User: The target is a DUF3806 domain-containing protein from Streptomyces.

Target sequence: MHPSDRDDLYAERSENLEHWVRDMESKVLYLADLLEIYPASELLEDPRLAIAYMDELYECEHIEELDDANFAKVFSVLLSFVGYYLIRKFDGHWEVDADRESPSYARYLVCLPDPHSDSEVCIDIGERVNEFLHEPVGRSFLRFLIRLEGLVAP

Starting nanobody, numbered sequentially rather than by an antibody scheme: EVQLVESGGGLVQPGGSLRLSCAASGFTFSIYFMSWVRQAPGKGLEWVSYISDYGEFINYADSVKGRFTISRDNSKNTLYLQMNSLRAEDTASYYCARDKWLSNDYDVWGQGTLVTVSS

This is the structural model for those sequences.
């Protein structure tokens, strides 16, 4: 993507960030419905309810056999869940990367307080979820979450 | 109350352009993948393009790739299809459709807008 195209994307995403955040929560509610967690608000209150289901699902799933549209749907819901989970656990927030020199410029980041400083650790969750979904069968969602948590809390 | 309403169809000469719009109401547009699907007279449905909820994933049927551009404006609850270099075989009713999660189904359809490409 050309750098000037990313400037336009950054402006658009920054302007619409509050809508993005509400939509991420709405997708978690949709996930709760898909997983038959009733009432769906229980998953917002305790995202851990979905972890065992998702771990079992992704361990055996042949993600490489999905067509593009179904991969995008899996990616979209997993992004929303992982982001929501980390934000709830570590009191974080979504942010659009403002650093034009960063490889993640204009991307959505999850930023988590660093308990050992006044700064934050910001994670390109989209990149991490994409990497996870491209792991072969036998992948562990639980281990994936533990790796992400290790970025802020050793 | 859940509605999709297409507009922008019409008569156009080969090589011409049209821009279709689809206004969504009654649901949270910004969390749904959306598609354009067309039906030529006397033919079956043909998938044209999809766009993910925030536009991060987009794809096109081979027959329109390079000529058609799908887009959306979540702040206006509107889906678009820019059609360039139109050909006679693009003549069809064009429908926008809301993509159902984790299936290849569409659960909400518009009424369609007719595009006629003729000299």
């Amino acid at each position: 993507m050309h750098p000037s195209d990313r400037d336009d994307l950054y402006a658009e995403r920054s302007e619409n960030l509050e809508h993005w955040v509400r939509d991420m929560e709405s997708k978690v509610l949709y996930l709760a419905d898909l997983l038959e967690i009733y009432p769906a608000s229980e998953l917002l209150e305790d995202p851990r309810l979905a972890i065992a289901y998702m771990d079992e699902l992704y361990e055996c799933e042949h993600i490489e056999e999905l067509d593009d549209a179904n991969f995008a749907k899996v990616f979209s819901v997993l992004l929303s869940f992982v982001g929501y989970y980390l934000i709830r656990k570590f009191d974080g927030h979504w942010e659009v990367d403002a650093d034009r020199e960063s490889p993640s410029y204009a991307r959505y980041l999850v930023c988590l307080p660093d308990p050992h400083s006044d700064s934050e650790v910001c994670i390109d969750i989209g990149e991490r979820v994409n990497e996870f979904l491209h792991e072969p069968v036998g992948r562990s969602f639980l281990r994936f979450l533990i790796r992400l948590e290790g970025l802020v809390a050793p | 109350e859940v509605q999709l309403v297409e507009s922008g169809g019409g008569l156009v000469q080969p090589g011409g352009s049209l821009r279709l719009s689809c206004a969504a109401s009654g649901f949270t547009f910004s969390i749904y993948f959306m598609s354009w699907v067309r039906q030529a007279p006397g033919k079956g449905l043909e998938w044209v393009s999809y766009i993910s909820d925030y536009g991060e994933f987009i794809n096109y049927a081979d027959s329109v790739k390079g000529r058609f551009t799908i887009s959306r404006d979540n702040s206006k609850n509107t889906l678009y299809l820019q059609m360039n270099s139109l050909r006679a075989e693009d003549t069809a009713s064009y429908y926008c459709a809301r993509d159902k999660w984790l299936s290849n189904d569409y659960d909400v359809w518009g009424q369609g807008t007719l595009v006629t490409v003729s000299s």

Advisor: All structures and binding outcomes here are computational predictions, and none has been measured.

User: What happens to binding when the nanobody carries tyrosine 54 to phenylalanine and leucine 102 to phenylalanine?

Advisor: It probably deteriorates. In the baseline, the best design so far, CDR2's Tyr54 packs against target Trp20 and Asp23 and hydrogen-bonds to Asp23. CDR3's Leu102 grazes target Leu34, Lys73 and Val74. The mutant has no reliable pose, and either the missing hydroxyl or the added bulk could be responsible.

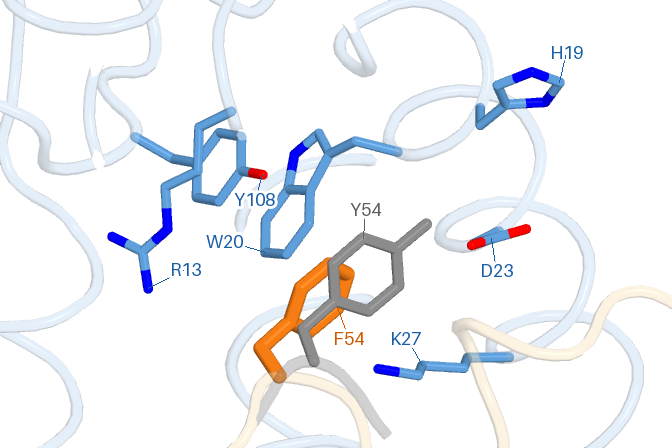
Tyrosine 54 to phenylalanine near target Trp20 and Asp23, with the old side chain gray, the new one orange and target residues blue. Throughout, dashed lines are the polar contacts of just the one model drawn; some don't hold up in repeat predictions, and the text doesn't count them.

User: Predict how threonine 28 to aspartate with phenylalanine 57 to tyrosine shifts affinity.

Advisor: Downward; affinity likely drops. CDR1's Thr28 brushes target Asp23, which might repel an aspartate. CDR2's Phe57 rests on target Ala72 and Phe75, a nonpolar patch that may not welcome a hydroxyl. No dependable pose supports either explanation.

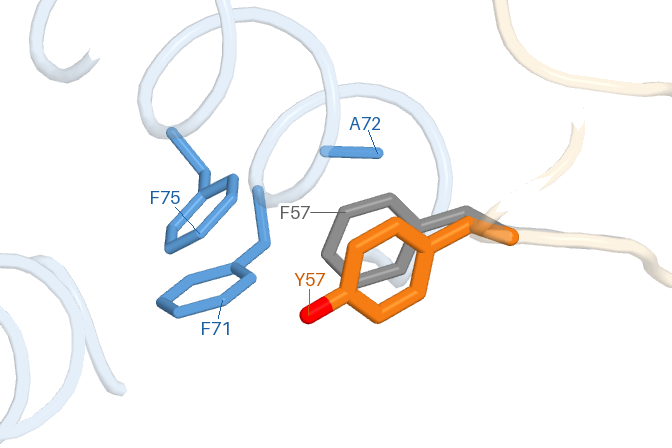
Phenylalanine 57 to tyrosine, overlaid on the baseline pose, near target Phe71, Ala72 and Phe75.

User: Would you keep or drop tryptophan 101 to aspartate?

Advisor: Drop it; predicted binding suffers. CDR3's Trp101 lies against target Tyr30, Leu34, Lys73, Ser76 and Val77, with a backbone hydrogen bond to Tyr30. The mutant's placement is uncertain, but a small, charged side chain presumably cannot cover this largely hydrophobic surface.

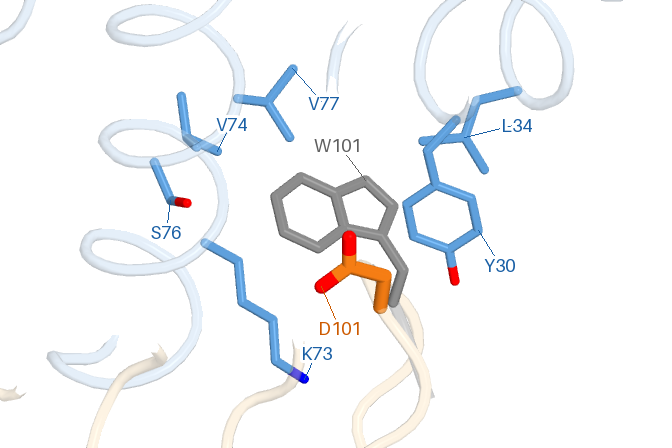
Tryptophan 101 to aspartate near target Tyr30, Leu34, Lys73 and Val77.

User: Is tyrosine 54 to phenylalanine, on its own, a better binder than the baseline?

Advisor: No, it is predicted to be poorer, with no convincing pose. Phenylalanine keeps the ring and lacks only the hydroxyl, which suggests that the hydrogen bond to target Asp23 matters.

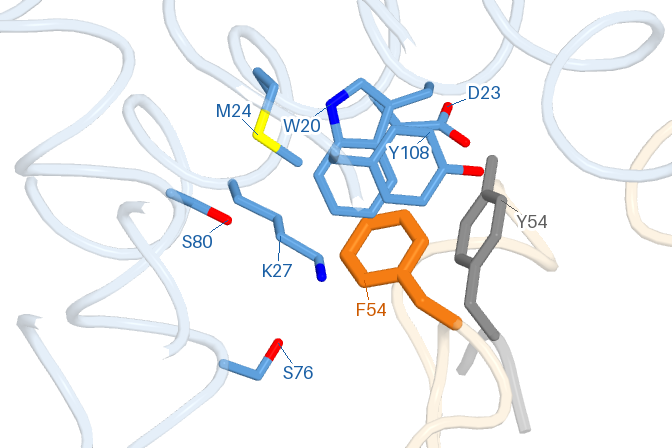
Tyrosine 54 to phenylalanine near target Trp20, Asp23 and Lys27.

User: What happens with isoleucine 31 to tryptophan?

Advisor: Binding probably weakens. CDR1's Ile31 fits against Asp23, Ser26 and Lys27 on a target helix. The mutant finds no clear placement, perhaps because tryptophan is too large for that space.

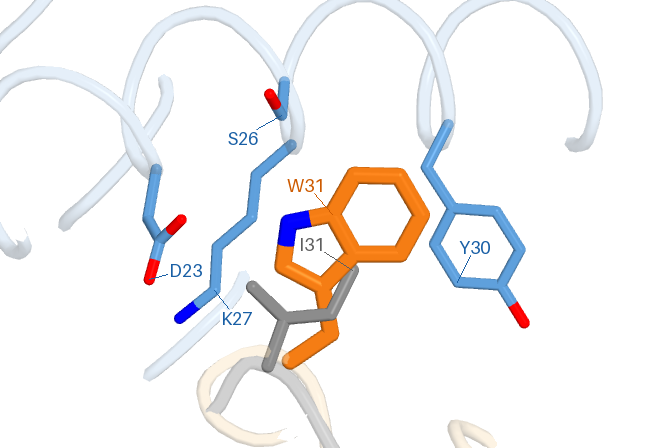
Isoleucine 31 to tryptophan near target Asp23, Ser26, Lys27 and Tyr30.

User: Which way does affinity move with phenylalanine 33 to serine and serine 103 to glycine?

Advisor: Neither way; it is likely about unchanged, so the baseline stays. CDR1's Phe33 covers target Ala72, Lys73 and Ser76, whereas serine only skims Lys73. New packing of binder Tyr50 on target Ala72, and binder Phe57 on target Phe71, may compensate. CDR3's residue 103 bonds to Lys73 through its backbone, which glycine also does.

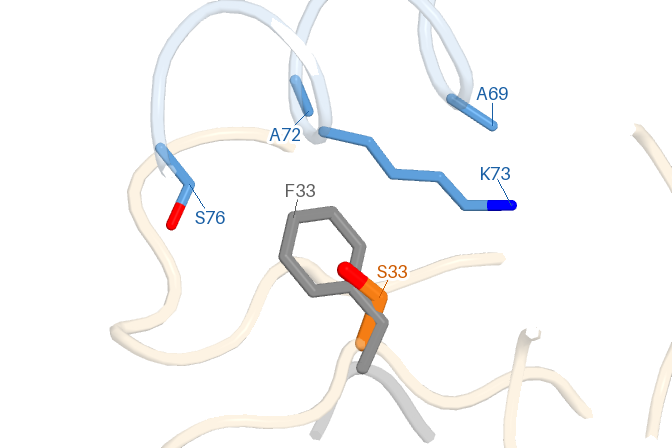
Phenylalanine 33 to serine near target Ala72, Lys73 and Ser76.

User: Keep or drop tyrosine 50 to phenylalanine?

Advisor: Keep it; predicted binding improves, making this the baseline. CDR2's Tyr50 packs on target Ala69, and phenylalanine reaches Asp68 too. Binder Phe57 gains target Phe71, while binder Glu56 loses its salt bridge to target Arg13. The broader packing may outweigh that loss.

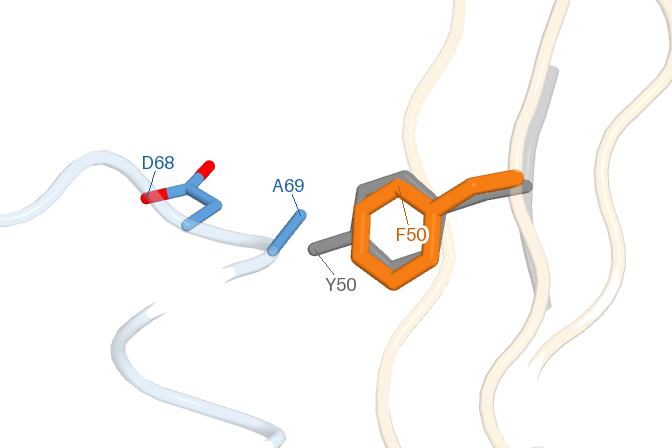
Tyrosine 50 to phenylalanine beside target Asp68 and Ala69.

User: Does tyrosine 54 to lysine with tryptophan 101 to phenylalanine make a better binder?

Advisor: No, a far poorer one by prediction, without a credible pose. In this baseline, Tyr54 hydrogen-bonds to target His19 as well as Asp23, and Trp101 spans target Lys27, Tyr30, Lys73, Ser76 and Val77. Losing one ring and shrinking the other could both hurt.

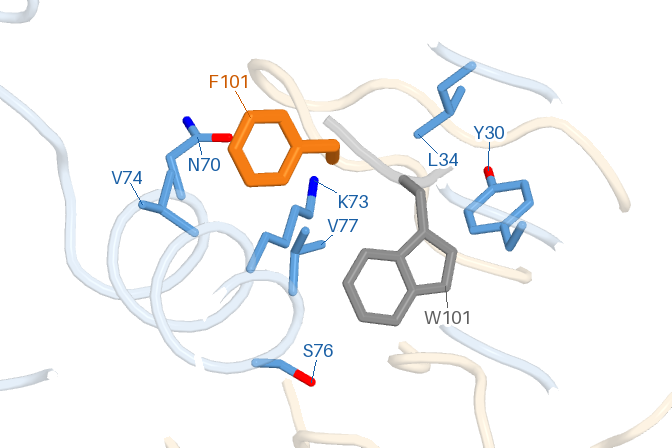
Tryptophan 101 to phenylalanine, overlaid on the baseline pose, near target Tyr30, Leu34 and Val77.

User: What does tyrosine 54 to aspartate do to binding?

Advisor: It probably deteriorates, and the pose is unresolved. Aspartate has no ring to lay against target Trp20, and would presumably bring a negative charge close to target Asp23.

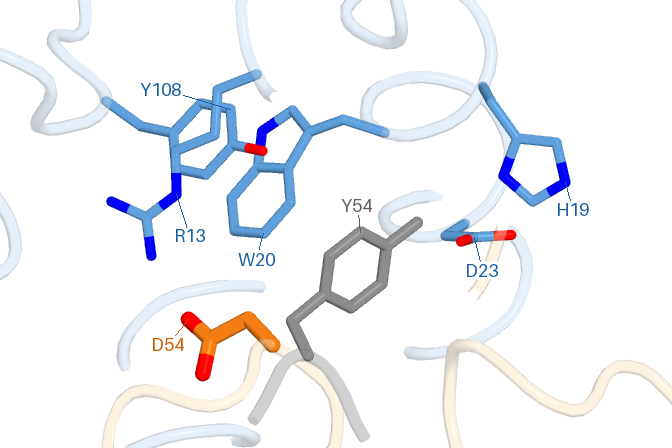
Tyrosine 54 to aspartate near target His19, Trp20 and Asp23.

User: Predict the shift for tyrosine 54 to leucine with aspartate 99 to methionine.

Advisor: Steeply downward; affinity likely falls a long way. Leucine cannot make Tyr54's hydrogen bonds, and methionine cannot reproduce the salt bridge between CDR3's Asp99 and target Lys73. No trustworthy pose emerges, and the two effects cannot be separated.

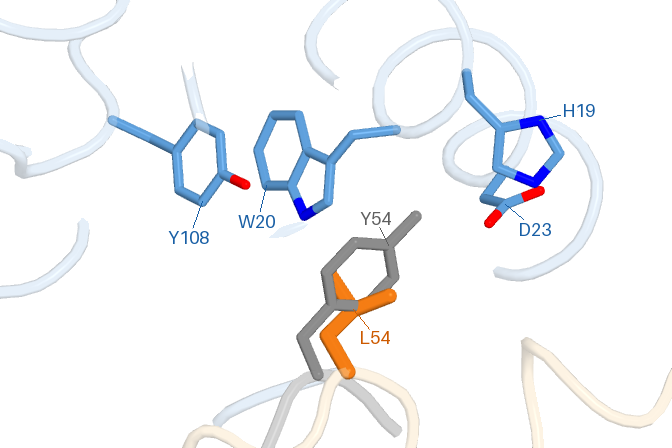
Tyrosine 54 to leucine near target His19, Trp20 and Asp23.

User: Would you keep tyrosine 54 to arginine with tryptophan 101 to phenylalanine?

Advisor: Drop it; predicted binding suffers badly, and no pose is convincing. Arginine could in principle pair with target Asp23, but it differs from tyrosine in shape, and phenylalanine would cover less around target Tyr30 than tryptophan does. Either may contribute.

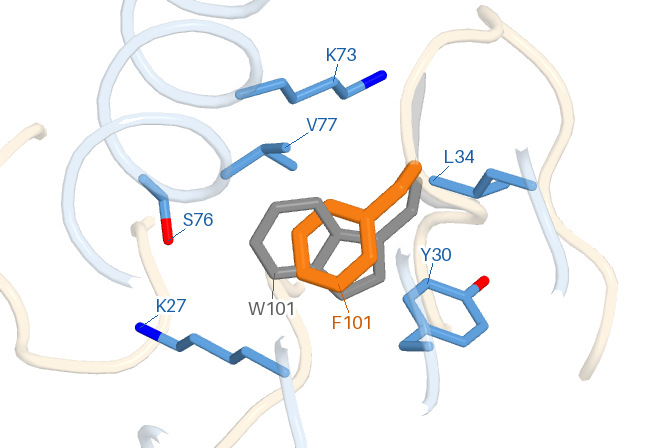
Tryptophan 101 to phenylalanine near target Lys27, Tyr30, Leu34 and Val77.

User: Is isoleucine 31 to leucine with tyrosine 54 to lysine better than the baseline?

Advisor: No, it is predicted to be much poorer and cannot be placed reliably. Leucine changes the branching against target Asp23, Ser26 and Lys27, while lysine removes the ring beside Trp20. Every Tyr54 replacement so far accompanies a decline, so leucine may not be at fault.

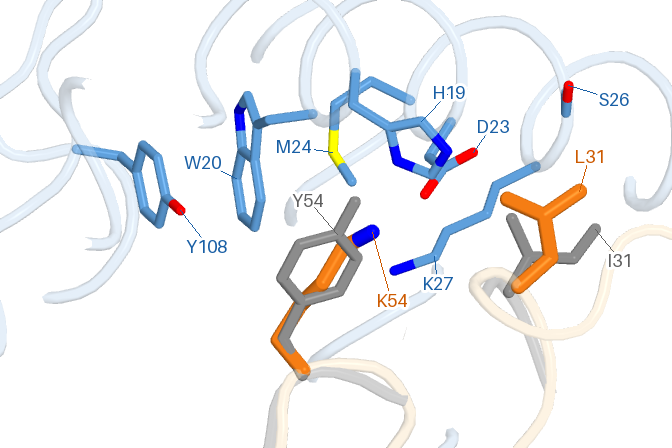
Isoleucine 31 to leucine and tyrosine 54 to lysine, overlaid on the baseline pose, near target Trp20, Asp23 and Lys27.

User: What happens with isoleucine 31 to valine and aspartate 99 to histidine?

Advisor: Binding probably improves, and both mutations join the baseline. Valine keeps target Asp23 and Lys27 and trades Ser26 for Tyr30. Histidine still packs on target Lys73, with a hydrogen bond replacing the salt bridge, while binder Lys100 loses its backbone bond to Lys73. The charge pair appears dispensable, though neither mutation can be credited alone.

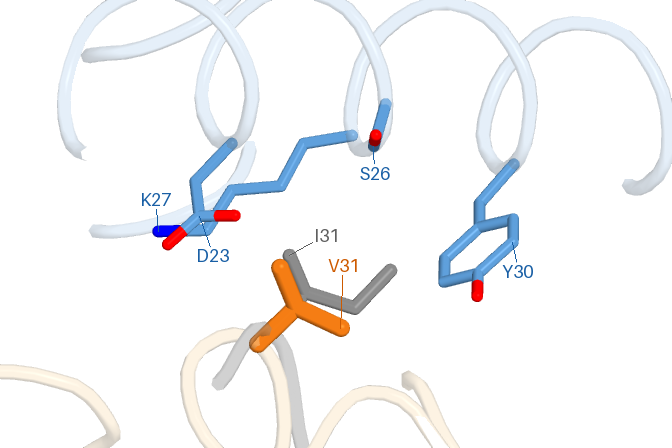
Isoleucine 31 to valine near target Asp23, Ser26, Lys27 and Tyr30.

User: Which way does reverting phenylalanine 50 to tyrosine shift affinity?

Advisor: Neither; it likely stays about level, and Phe50 remains. Both rings pack on target Asp68 and Ala69. Tyrosine adds a hydrogen bond to Asp68 while binder Asn59 loses its own, plausibly an even exchange. Phenylalanine's earlier advantage therefore seems to depend on its surroundings.

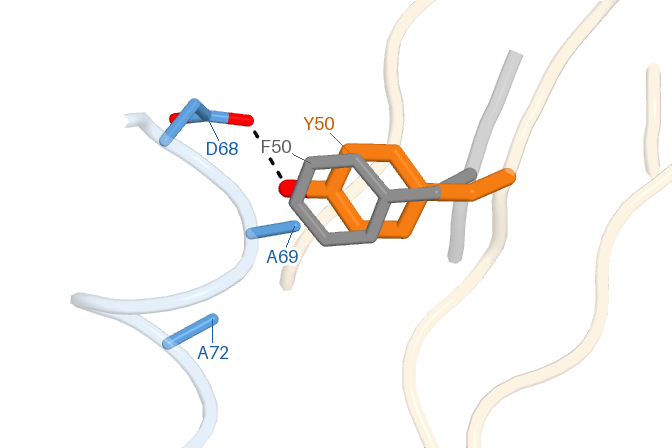
Phenylalanine 50 to tyrosine near target Asp68, Ala69 and Ala72.

User: Keep or drop serine 30 to lysine with phenylalanine 33 to leucine?

Advisor: Drop it; predicted binding falls sharply, leaving the pose undefined. CDR1's Ser30 hydrogen-bonds to target His19 and Asp23, where a long lysine may not fit. Leucine removes the ring over target Ala72, Lys73 and Ser76. Serine was tolerated at 33 earlier, which casts suspicion on the lysine without isolating it.

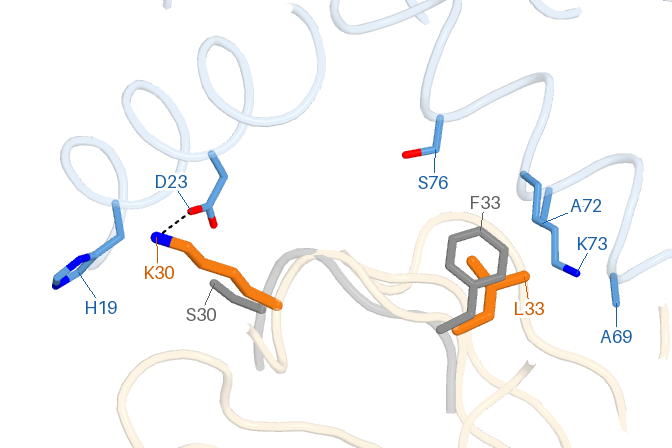
Serine 30 to lysine and phenylalanine 33 to leucine near target His19, Asp23, Ala72 and Lys73.

User: Is the serine 30 to glycine mutant a better binder?

Advisor: Yes, it is predicted to be better and becomes the baseline. Glycine gives up both hydrogen bonds and only brushes target Asp23. However, binder Tyr32 gains a hydrogen bond to target Tyr30, and binder Trp101 gains packing on target Leu31. A smaller, more flexible residue may let the loops settle more favorably.

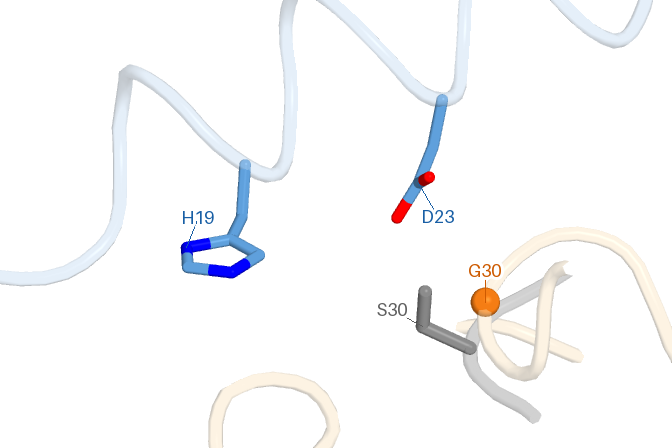
Serine 30 to glycine near target His19 and Asp23.

User: What happens with glutamate 56 to leucine and lysine 100 to glycine?

Advisor: Binding probably improves, so both are carried forward. CDR2's Glu56 lightly touches target Arg13, Trp20, Phe75, Leu79 and Tyr108, and leucine does the same except for Tyr108. CDR3's residue 100 has no lasting contact either way. Leucine may suit its mostly hydrophobic neighbors, but the contacts don't explain the gain.

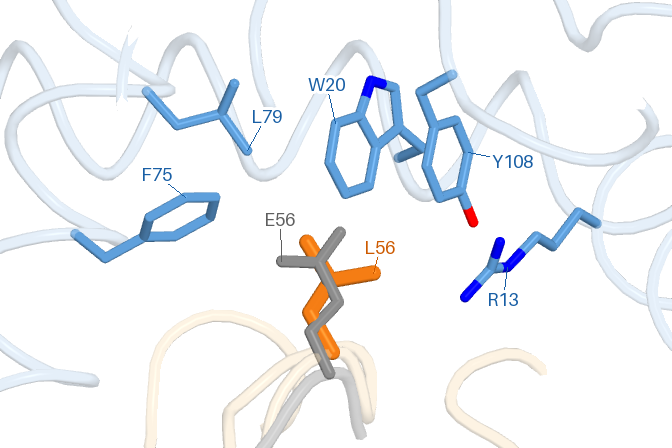
Glutamate 56 to leucine near target Arg13, Trp20, Phe75 and Leu79.

User: Predict the shift for aspartate 53 to asparagine with leucine 56 to phenylalanine.

Advisor: Far downward; affinity likely drops, and the baseline stands. CDR2's Asp53 forms a salt bridge with target Lys27 and a hydrogen bond with Ser76. Asparagine removes the charge, while phenylalanine might crowd target Trp20 and Phe75. With no secure pose, their shares remain unknown.

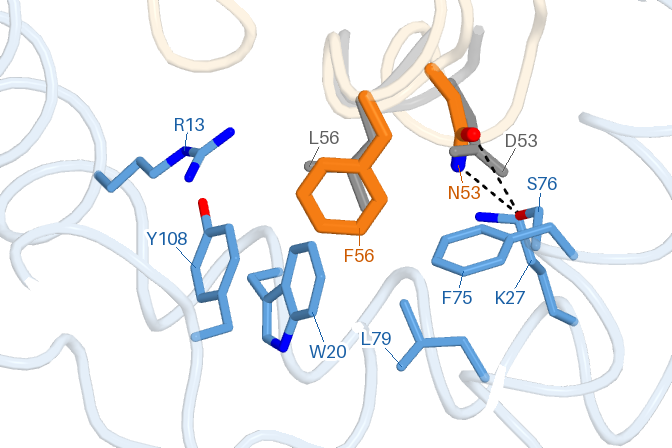
Aspartate 53 to asparagine and leucine 56 to phenylalanine near target Trp20, Lys27, Phe75 and Ser76.

User: Which design is best overall?

Advisor: The one carrying Gly30, Val31, Phe50, Leu56, His99 and Gly100. It has a confidently modelled interface and is predicted to bind far better than the start.

Final sequence: EVQLVESGGGLVQPGGSLRLSCAASGFTFGVYFMSWVRQAPGKGLEWVSFISDYGLFINYADSVKGRFTISRDNSKNTLYLQMNSLRAEDTASYYCARHGWLSNDYDVWGQGTLVTVSS

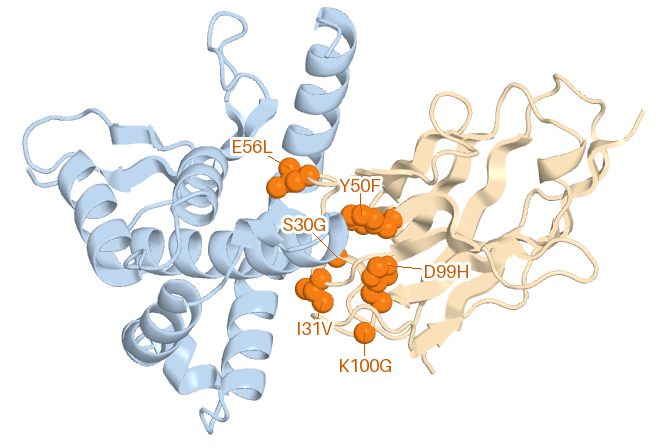
The final complex, with the target pale blue, the binder pale orange and side chains that differ from the start as orange spheres.

User: What does this target want from a binder?

Advisor: The predictions favor two aromatic anchors on its helices. Tyr54 offers a ring to target Trp20 and a hydrogen bond to Asp23, while Trp101 covers target Tyr30, Leu31, Leu34 and Val77. Binder Phe33, Phe50 and Phe57 add packing between target Asp68 and Ser76, although 50 also accepts tyrosine and 33 can tolerate serine.

The favored polar contacts pair binder Asp53 with target Lys27 and Ser76, and binder His99, Asn104 and the Ser103 backbone with target Lys73. Small residues are preferred at binder position 30 and, in combination with other mutations, at 31 and 100, with leucine at 56.

The predictions argue against replacing Tyr54, even with phenylalanine, putting aspartate at 101, or putting tryptophan at 31. They also caution against lysine at 30 and neutralizing Asp53, though those appear only in double mutants.